# Fitting a nanobody to an ArsR-type helix-turn-helix protein

A phenylalanine ring stands on a helix of our target, the HTH ArsR-type domain-containing protein from Fluviicola sp. RIFCSPHIGHO2_12_FULL_43_24, in a site that mixes oily and charged side chains.

Target sequence: MGASKIKVFTASQKSFARVAKAIGHPARVAIIQHLSKENSATNTTLIELTNLSKATVHQHLQELVSAGLIAGTFIGNRHYYRLLPSAFERIENLKRVIGI

Starting nanobody: QVQLQESGGGLVQPGGSLRLSCAASGFALRPYIMRWYRQAPGEEREFVAFISPYSLYTNYADSVKGRFTISRDNGKNTLYLQMNSLKPEDTAVYFCVADGETMPGSWGQGTQVTVSS

Here is the predicted structure of the unmutated complex.
């Protein structure tokens, strides 16, 4: 078969796009802002923060987890979330890629 | 054994300054999110200051902005809080907290700061 042209994006463009997509919702921005100041928060706190349904907040939290920005853990029957240290490198990369 | 130990607290008059230290042993501070919290008697712990692992991003509670400065010295494996223009409402036990990629929340035992005339 003949060679095909594959559109290739740089690692920094792909990383930018993945992180930007994950935070491209006001509820997810609010969650990140809260977790920057608090070392952890329960899913209940984040539901109250966003004033969204439990199911909707769960979807938002999973988007942020999948992008590697936050982590969740269970302590007893409560689900806690926190910012990951590596999220700051990902955020710094966003600024670097767009020149700010 | 992983430990954080705060020091540098004490009694100081309003308008005075203190520098708190948080020495880490058993782990390197550099890859950690570091925060200071404080707790006054009968109150919930409150956020004071934040410093990121690598980029030196800092953030502060509104009540301390312009007066407090968080920093770290990775060579001495120590976190600092420079507290200037101290007010009676800054009276509290101050705690440092380290958050790692795989392990959440290691807390120190705290150091008492008392601002009183």
């Amino acid at each position: 078969m003949g060679a095909s042209k594959i559109k290739v994006f740089t690692a920094s463009q792909k990383s930018f796009a993945r992180v930007a997509k994950a935070i491209g919702h006001p509820a997810r921005v609010a969650i990140i802002q809260h977790l920057s100041k608090e070392n952890s928060a329960t899913n209940t706190t984040l539901i109250e923060l966003t004033n969204l349904s439990k199911a909707t907040v769960h979807q938002h939290l999973q988007e942020l987890v999948s992008a590697g920005l936050i982590a969740g853990t269970f302590i007893g029957n409560r689900h806690y979330y926190r910012l990951l240290p590596s999220a700051f490198e990902r955020i710094e990369n966003l600024k670097r890629v767009i020149g700010i | 054994q992983v430990q954080l130990q705060e020091s540098g607290g004490g009694l100081v008059q309003p308008g005075g300054s203190l520098r708190l230290s948080c020495a880490a042993s058993g782990f390197a501070l550099r890859p950690y999110i570091m925060r200071w919290y404080r707790q006054a008697p009968g109150e919930e712990r409150e956020f004071v200051a934040f410093i990121s692992p690598y980029s030196l991003y800092t953030n502060y509670a509104d009540s301390v902005k312009g007066r407090f400065t968080i920093s770290r010295d990775n060579g001495k494996n120590t976190l600092y809080l420079q507290m200037n223009s101290l007010k009676p409402e800054d009276t509290a036990v101050y705690f440092c907290v380290a958050d790692g990629e795989t392990m959440p929340g290691s807390w120190g035992q705290g150091t008492q700061v008392t601002v009183s005339s």

Every structure and outcome here comes from computation, not measurement.

That ring is target F88, and binder I33, F50, S52, P53 and Y57 initially gather around it. Binder R35 and Y37 reach the target stretch from L35 to N39, while the binder's third recognition loop, CDR3, meets target R82 and S86. Each mutant is built on, and compared with, the best design so far: the incumbent.

## Y32W

Problem: What does a larger aromatic ring do in CDR1?

Solution: Y32W is predicted to be tolerated, with no clear gain, and is not kept. Binder Y32 has no steady contact, and tryptophan only grazes target P85. Binder Y57 also stops resting against target E92.

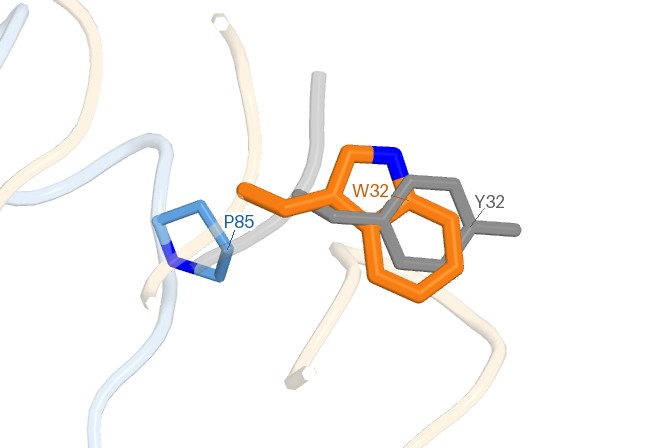
Y32W near target P85, with the old side chain gray, the new one orange and the target blue. Dashes in these pictures mark polar contacts in a single prediction; the text counts only contacts that most of the models share.

## P104N

Problem: How does asparagine compare with proline in CDR3?

Solution: P104N comes out far behind in the prediction. Proline lies against target R82, whereas the mutant cannot be placed reliably. The proline ring may both supply a surface and stiffen the loop.

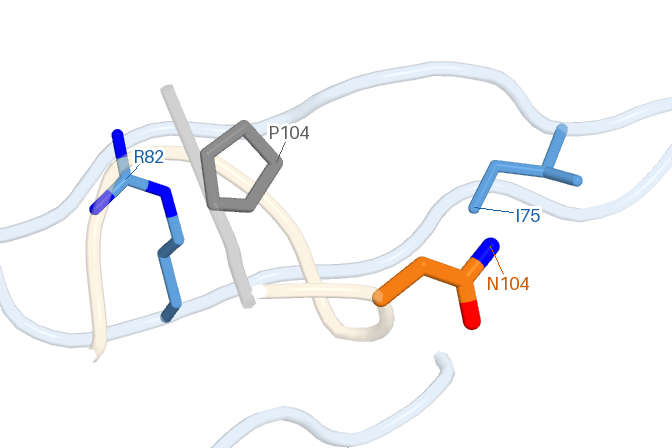
P104N overlaid on the earlier pose, with target I75 and R82.

## S52H and G100E

Problem: What if small residues in CDR2 and CDR3 grow?

Solution: S52H with G100E is predicted to be very damaging. Binder S52 sits against target F88, and the G100 backbone hydrogen-bonds to target R82. No dependable complex emerges, perhaps through crowding at either position.

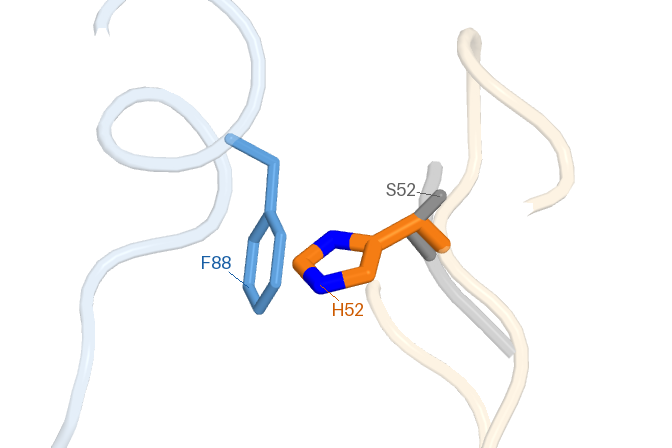
S52H overlaid on the earlier pose, with target F88.

## D99R

Problem: What follows a charge reversal in CDR3?

Solution: The D99R mutant is expected to be a much weaker binder, and its position is uncertain. The aspartate only brushes target N39, R82 and P85. A long, positive arginine might lack room there or repel R82.

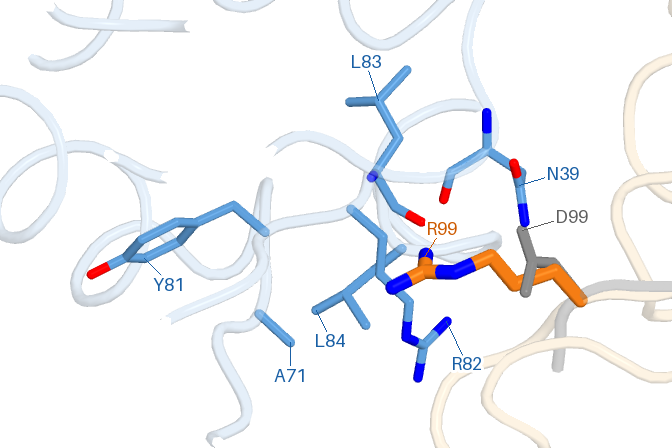
D99R overlaid on the earlier pose, with target N39, A71 and Y81 through L84.

## S52D and Y57D

Problem: How do two aspartates fare in CDR2?

Solution: The prediction puts S52D with Y57D far behind, without a settled complex. Both original residues touch target F88, and Y57 also hydrogen-bonds to target E92. Acids plausibly suit neither an oily ring nor another acid.

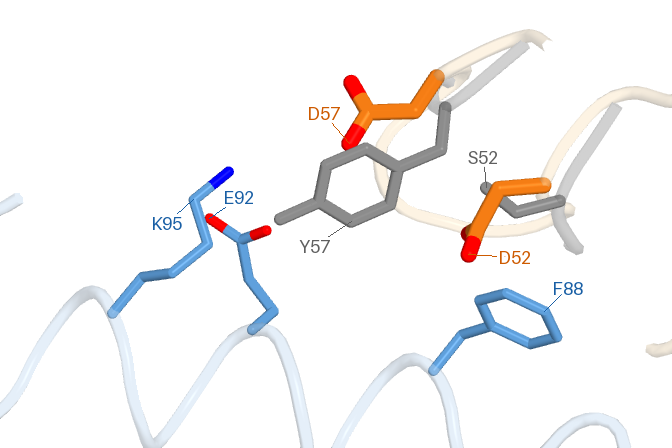
S52D and Y57D overlaid on the earlier pose, with target F88, E92 and K95.

## P104E

Problem: What happens with a glutamate opposite target R82?

Solution: P104E is predicted to be severely damaging. A salt bridge looks possible on paper, but proline's contact with R82 gives way to an unreliable pose. Together with P104N, this suggests that proline's shape matters more than polar pairing.

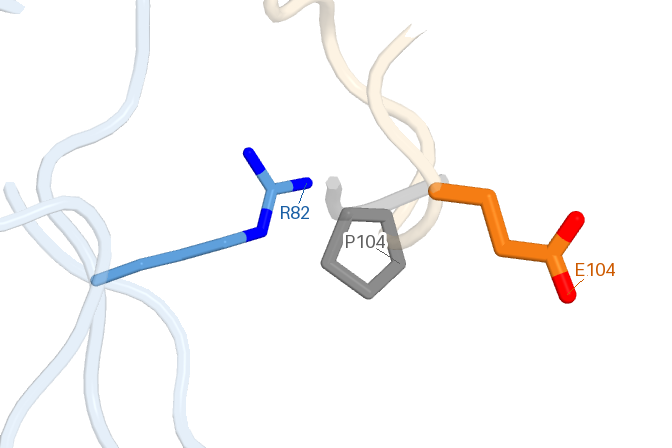
P104E beside target R82.

## I33P

Problem: How does proline compare with isoleucine in CDR1?

Solution: I33P comes out behind in the prediction. Isoleucine spans target L83, P85 and F88, while proline reaches only P85. CDR2 gains contacts with target E89 and E92, but binder R35 and Y37 lose some with target N39, and binder P53 leaves P85. The longer side chain probably fills this hydrophobic patch better.

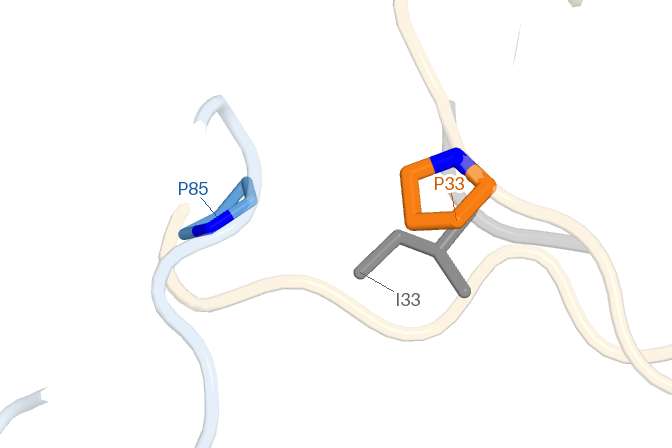
I33P near target P85, with the old binder overlaid on the new pose.

## R35H and P53M

Problem: What do histidine in CDR1 and methionine in CDR2 bring?

Solution: Much weaker binding is expected from R35H with P53M. Binder R35 hydrogen-bonds to the backbone of target L35, and binder P53 nestles against target P85 and F88. The mutant has no trustworthy placement, and either swap could be responsible.

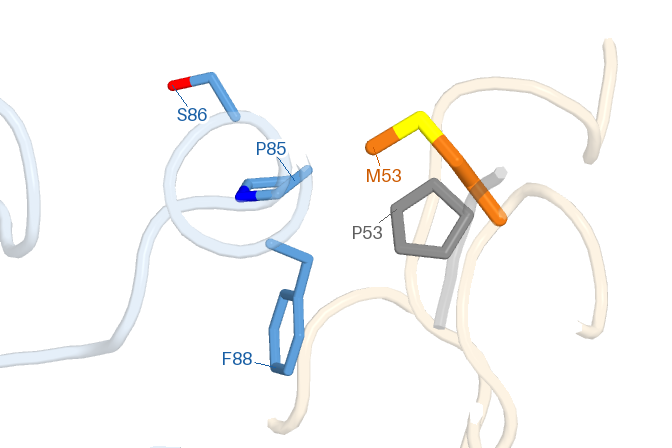
P53M overlaid on the earlier pose, with target P85, S86 and F88.

## I33K and D99T

Problem: What if CDR1 gains a charge while CDR3 loses one?

Solution: I33K with D99T falls far behind in the prediction, leaving the complex unresolved. Lysine may be costly to bury in the oily patch that isoleucine covers, though the swap at lightly touching D99 could contribute.

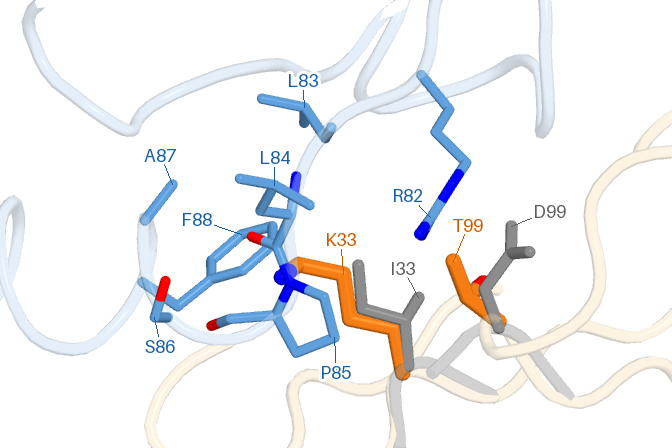
I33K and D99T overlaid on the earlier pose, with target R82 through F88.

## Y57L and G100Y

Problem: What comes of removing one tyrosine and adding another?

Solution: Y57L with G100Y is predicted to be highly damaging, with no convincing pose. Leucine cannot reproduce the tyrosine's hydrogen bond to target E92. Both mutants that replace binder G100 fare badly, hinting at tight space beside target R82, but neither isolates that swap.

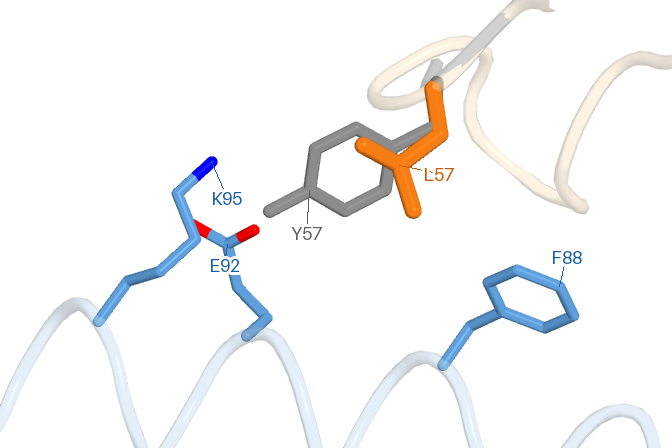
Y57L overlaid on the earlier pose, with target F88, E92 and K95.

## P31S

Problem: What does serine do in place of a CDR1 proline?

Solution: P31S is predicted to be advantageous and becomes the incumbent. Both residues merely skim target P85, so the contacts do not explain the gain.

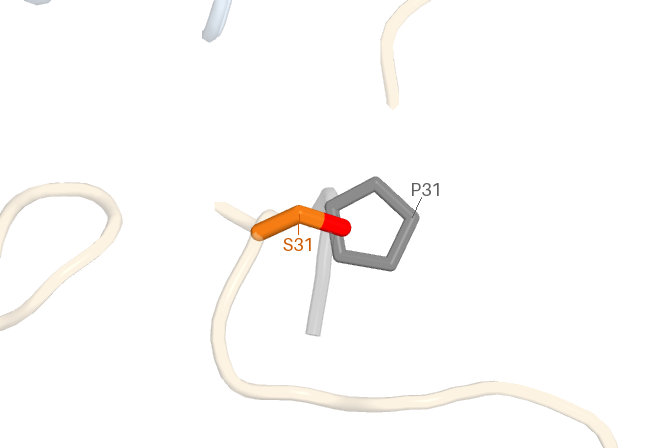
P31S, with no target residue near enough to be drawn.

## S31P and R35L

Problem: What if that proline returns and binder R35 becomes leucine?

Solution: S31P with R35L comes out far behind in the prediction and cannot be placed with confidence. The incumbent's R35 hydrogen-bonds to the backbone of target L35 and S36, which leucine's side chain cannot do. Since the starting design accommodates P31, R35L is the likely main cause.

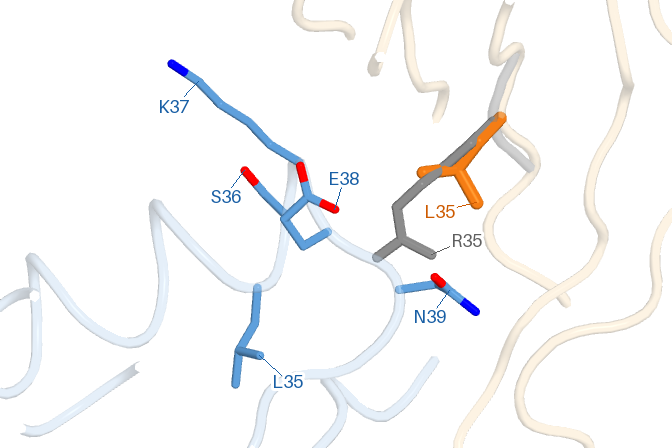
R35L overlaid on the earlier pose, with target L35 through N39.

## T102A

Problem: What does trimming a CDR3 threonine do?

Solution: The T102A mutant is expected to be a weaker binder and is dropped. Either residue only grazes target R82, and binder R35 even gains a hydrogen bond to the backbone of target E38. The contacts leave this loss unexplained.

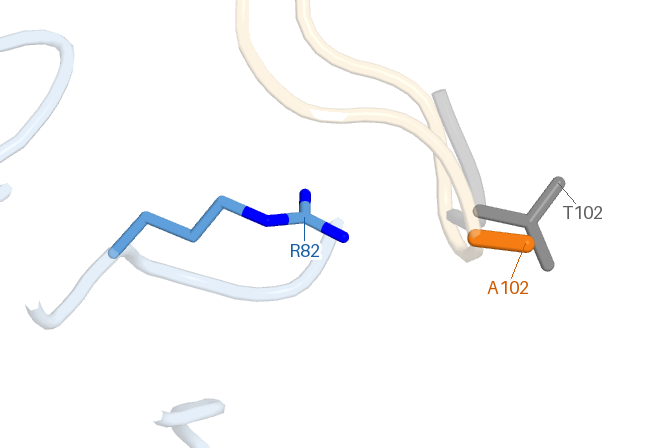
T102A beside target R82.

## F50V and M103D

Problem: How does a smaller CDR2 residue combine with a CDR3 acid?

Solution: F50V with M103D comes out ahead in the prediction, and both are kept. Binder F50 presses against target S36 and F88, while valine just brushes S36. Position 103 scarcely reaches target R82 before or after, though aspartate might attract it.

Binder R35 adds contacts with target K37, and binder Y37 trades a hydrogen bond to K37 for one to target E38. Packing by binder I33 on target L83 and binder E101 on target L84 disappears. The interface may be resettling, but neither swap can claim the credit alone.

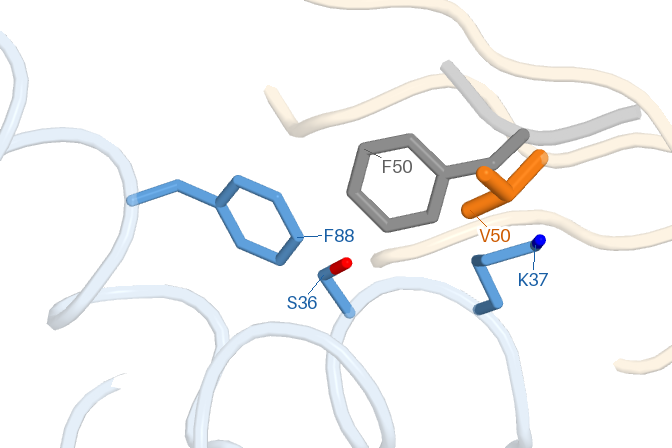
F50V with target S36, K37 and F88.

## Y32W and L56G

Problem: What happens when the CDR1 tryptophan accompanies a CDR2 glycine?

Solution: Y32W with L56G is expected to give a stronger binder, and this mutant takes over as incumbent. Position 32 has no steady contact either way. Glycine gives up leucine's packing against target E92, binder S55 gains a hydrogen bond to E92, and binder Y57 leaves target F88. Y32W alone is neutral in the starting design, which points toward L56G letting CDR2 rearrange, although that swap is never tested alone.

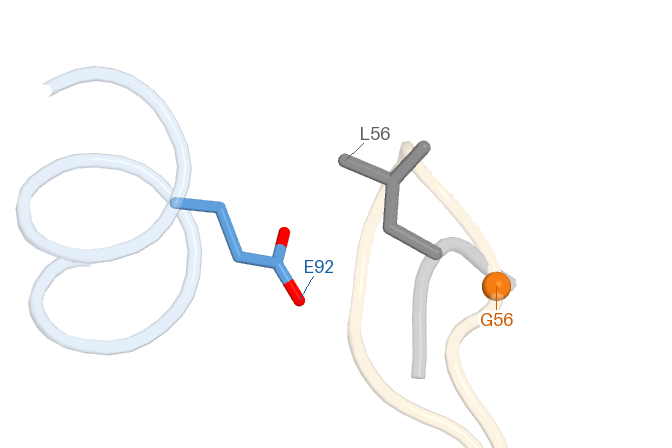
L56G beside target E92.

## P53G and V97P

Problem: What if CDR2 loses a proline and CDR3 gains one?

Solution: P53G with V97P is predicted to be very damaging and yields no reliable complex. Glycine removes the ring that meets target P85 and F88. Binder V97 hardly touches target N39, but proline there could distort the base of CDR3.

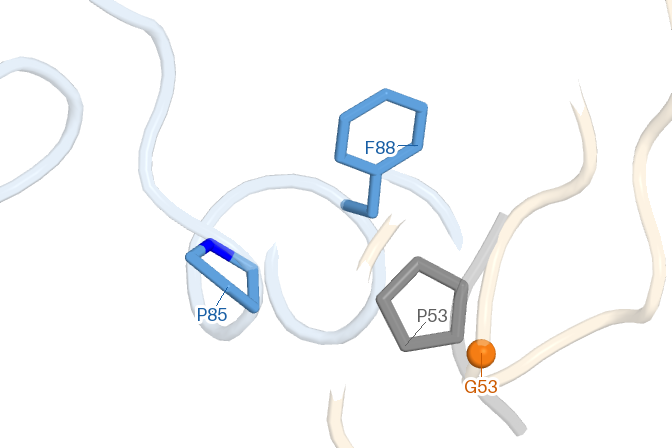
P53G overlaid on the earlier pose, with target P85 and F88.

## What this target wants

The best design carries P31S, Y32W, F50V, L56G and M103D. It comes out far ahead of the start in the prediction, with a confidently modelled interface.

Final sequence: QVQLQESGGGLVQPGGSLRLSCAASGFALRSWIMRWYRQAPGEEREFVAVISPYSGYTNYADSVKGRFTISRDNGKNTLYLQMNSLKPEDTAVYFCVADGETDPGSWGQGTQVTVSS

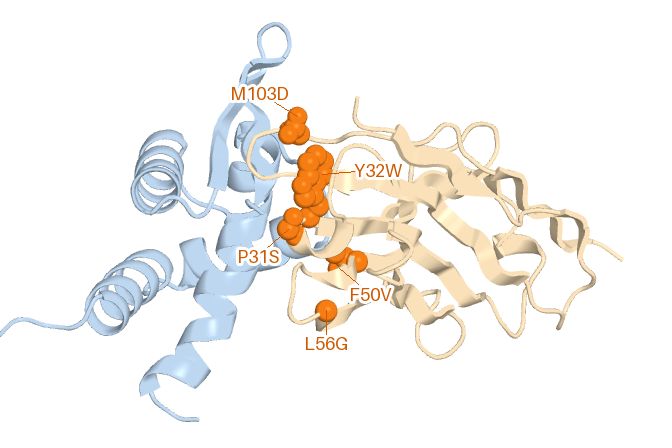
The final complex, with the target pale blue, the binder pale orange and the changed side chains as orange spheres.

The predictions favor uncharged packing around target P85 and F88, supplied by the binder's hydrophobic I33, small S52 and rigid P53. Along target L35 to N39, they favor hydrogen bonds from the binder's long R35 and the hydroxyl of Y37, with binder F47 against target K37. At target R82, they favor backbone hydrogen bonds from binder G100 and E101 and a proline at 104, with E101 also bonding to target S86.

The gains come with swaps beside these anchors, including smaller residues at binder positions 50 and 56, and leave binder S55 bonded to target E92. The models argue against replacing binder I33, R35 or P104, putting arginine at 99, or trimming T102 to alanine. Less certainly, because the swaps come in pairs, they disfavor acids facing target F88, bulk at binder positions 52 and 100, and losing binder P53.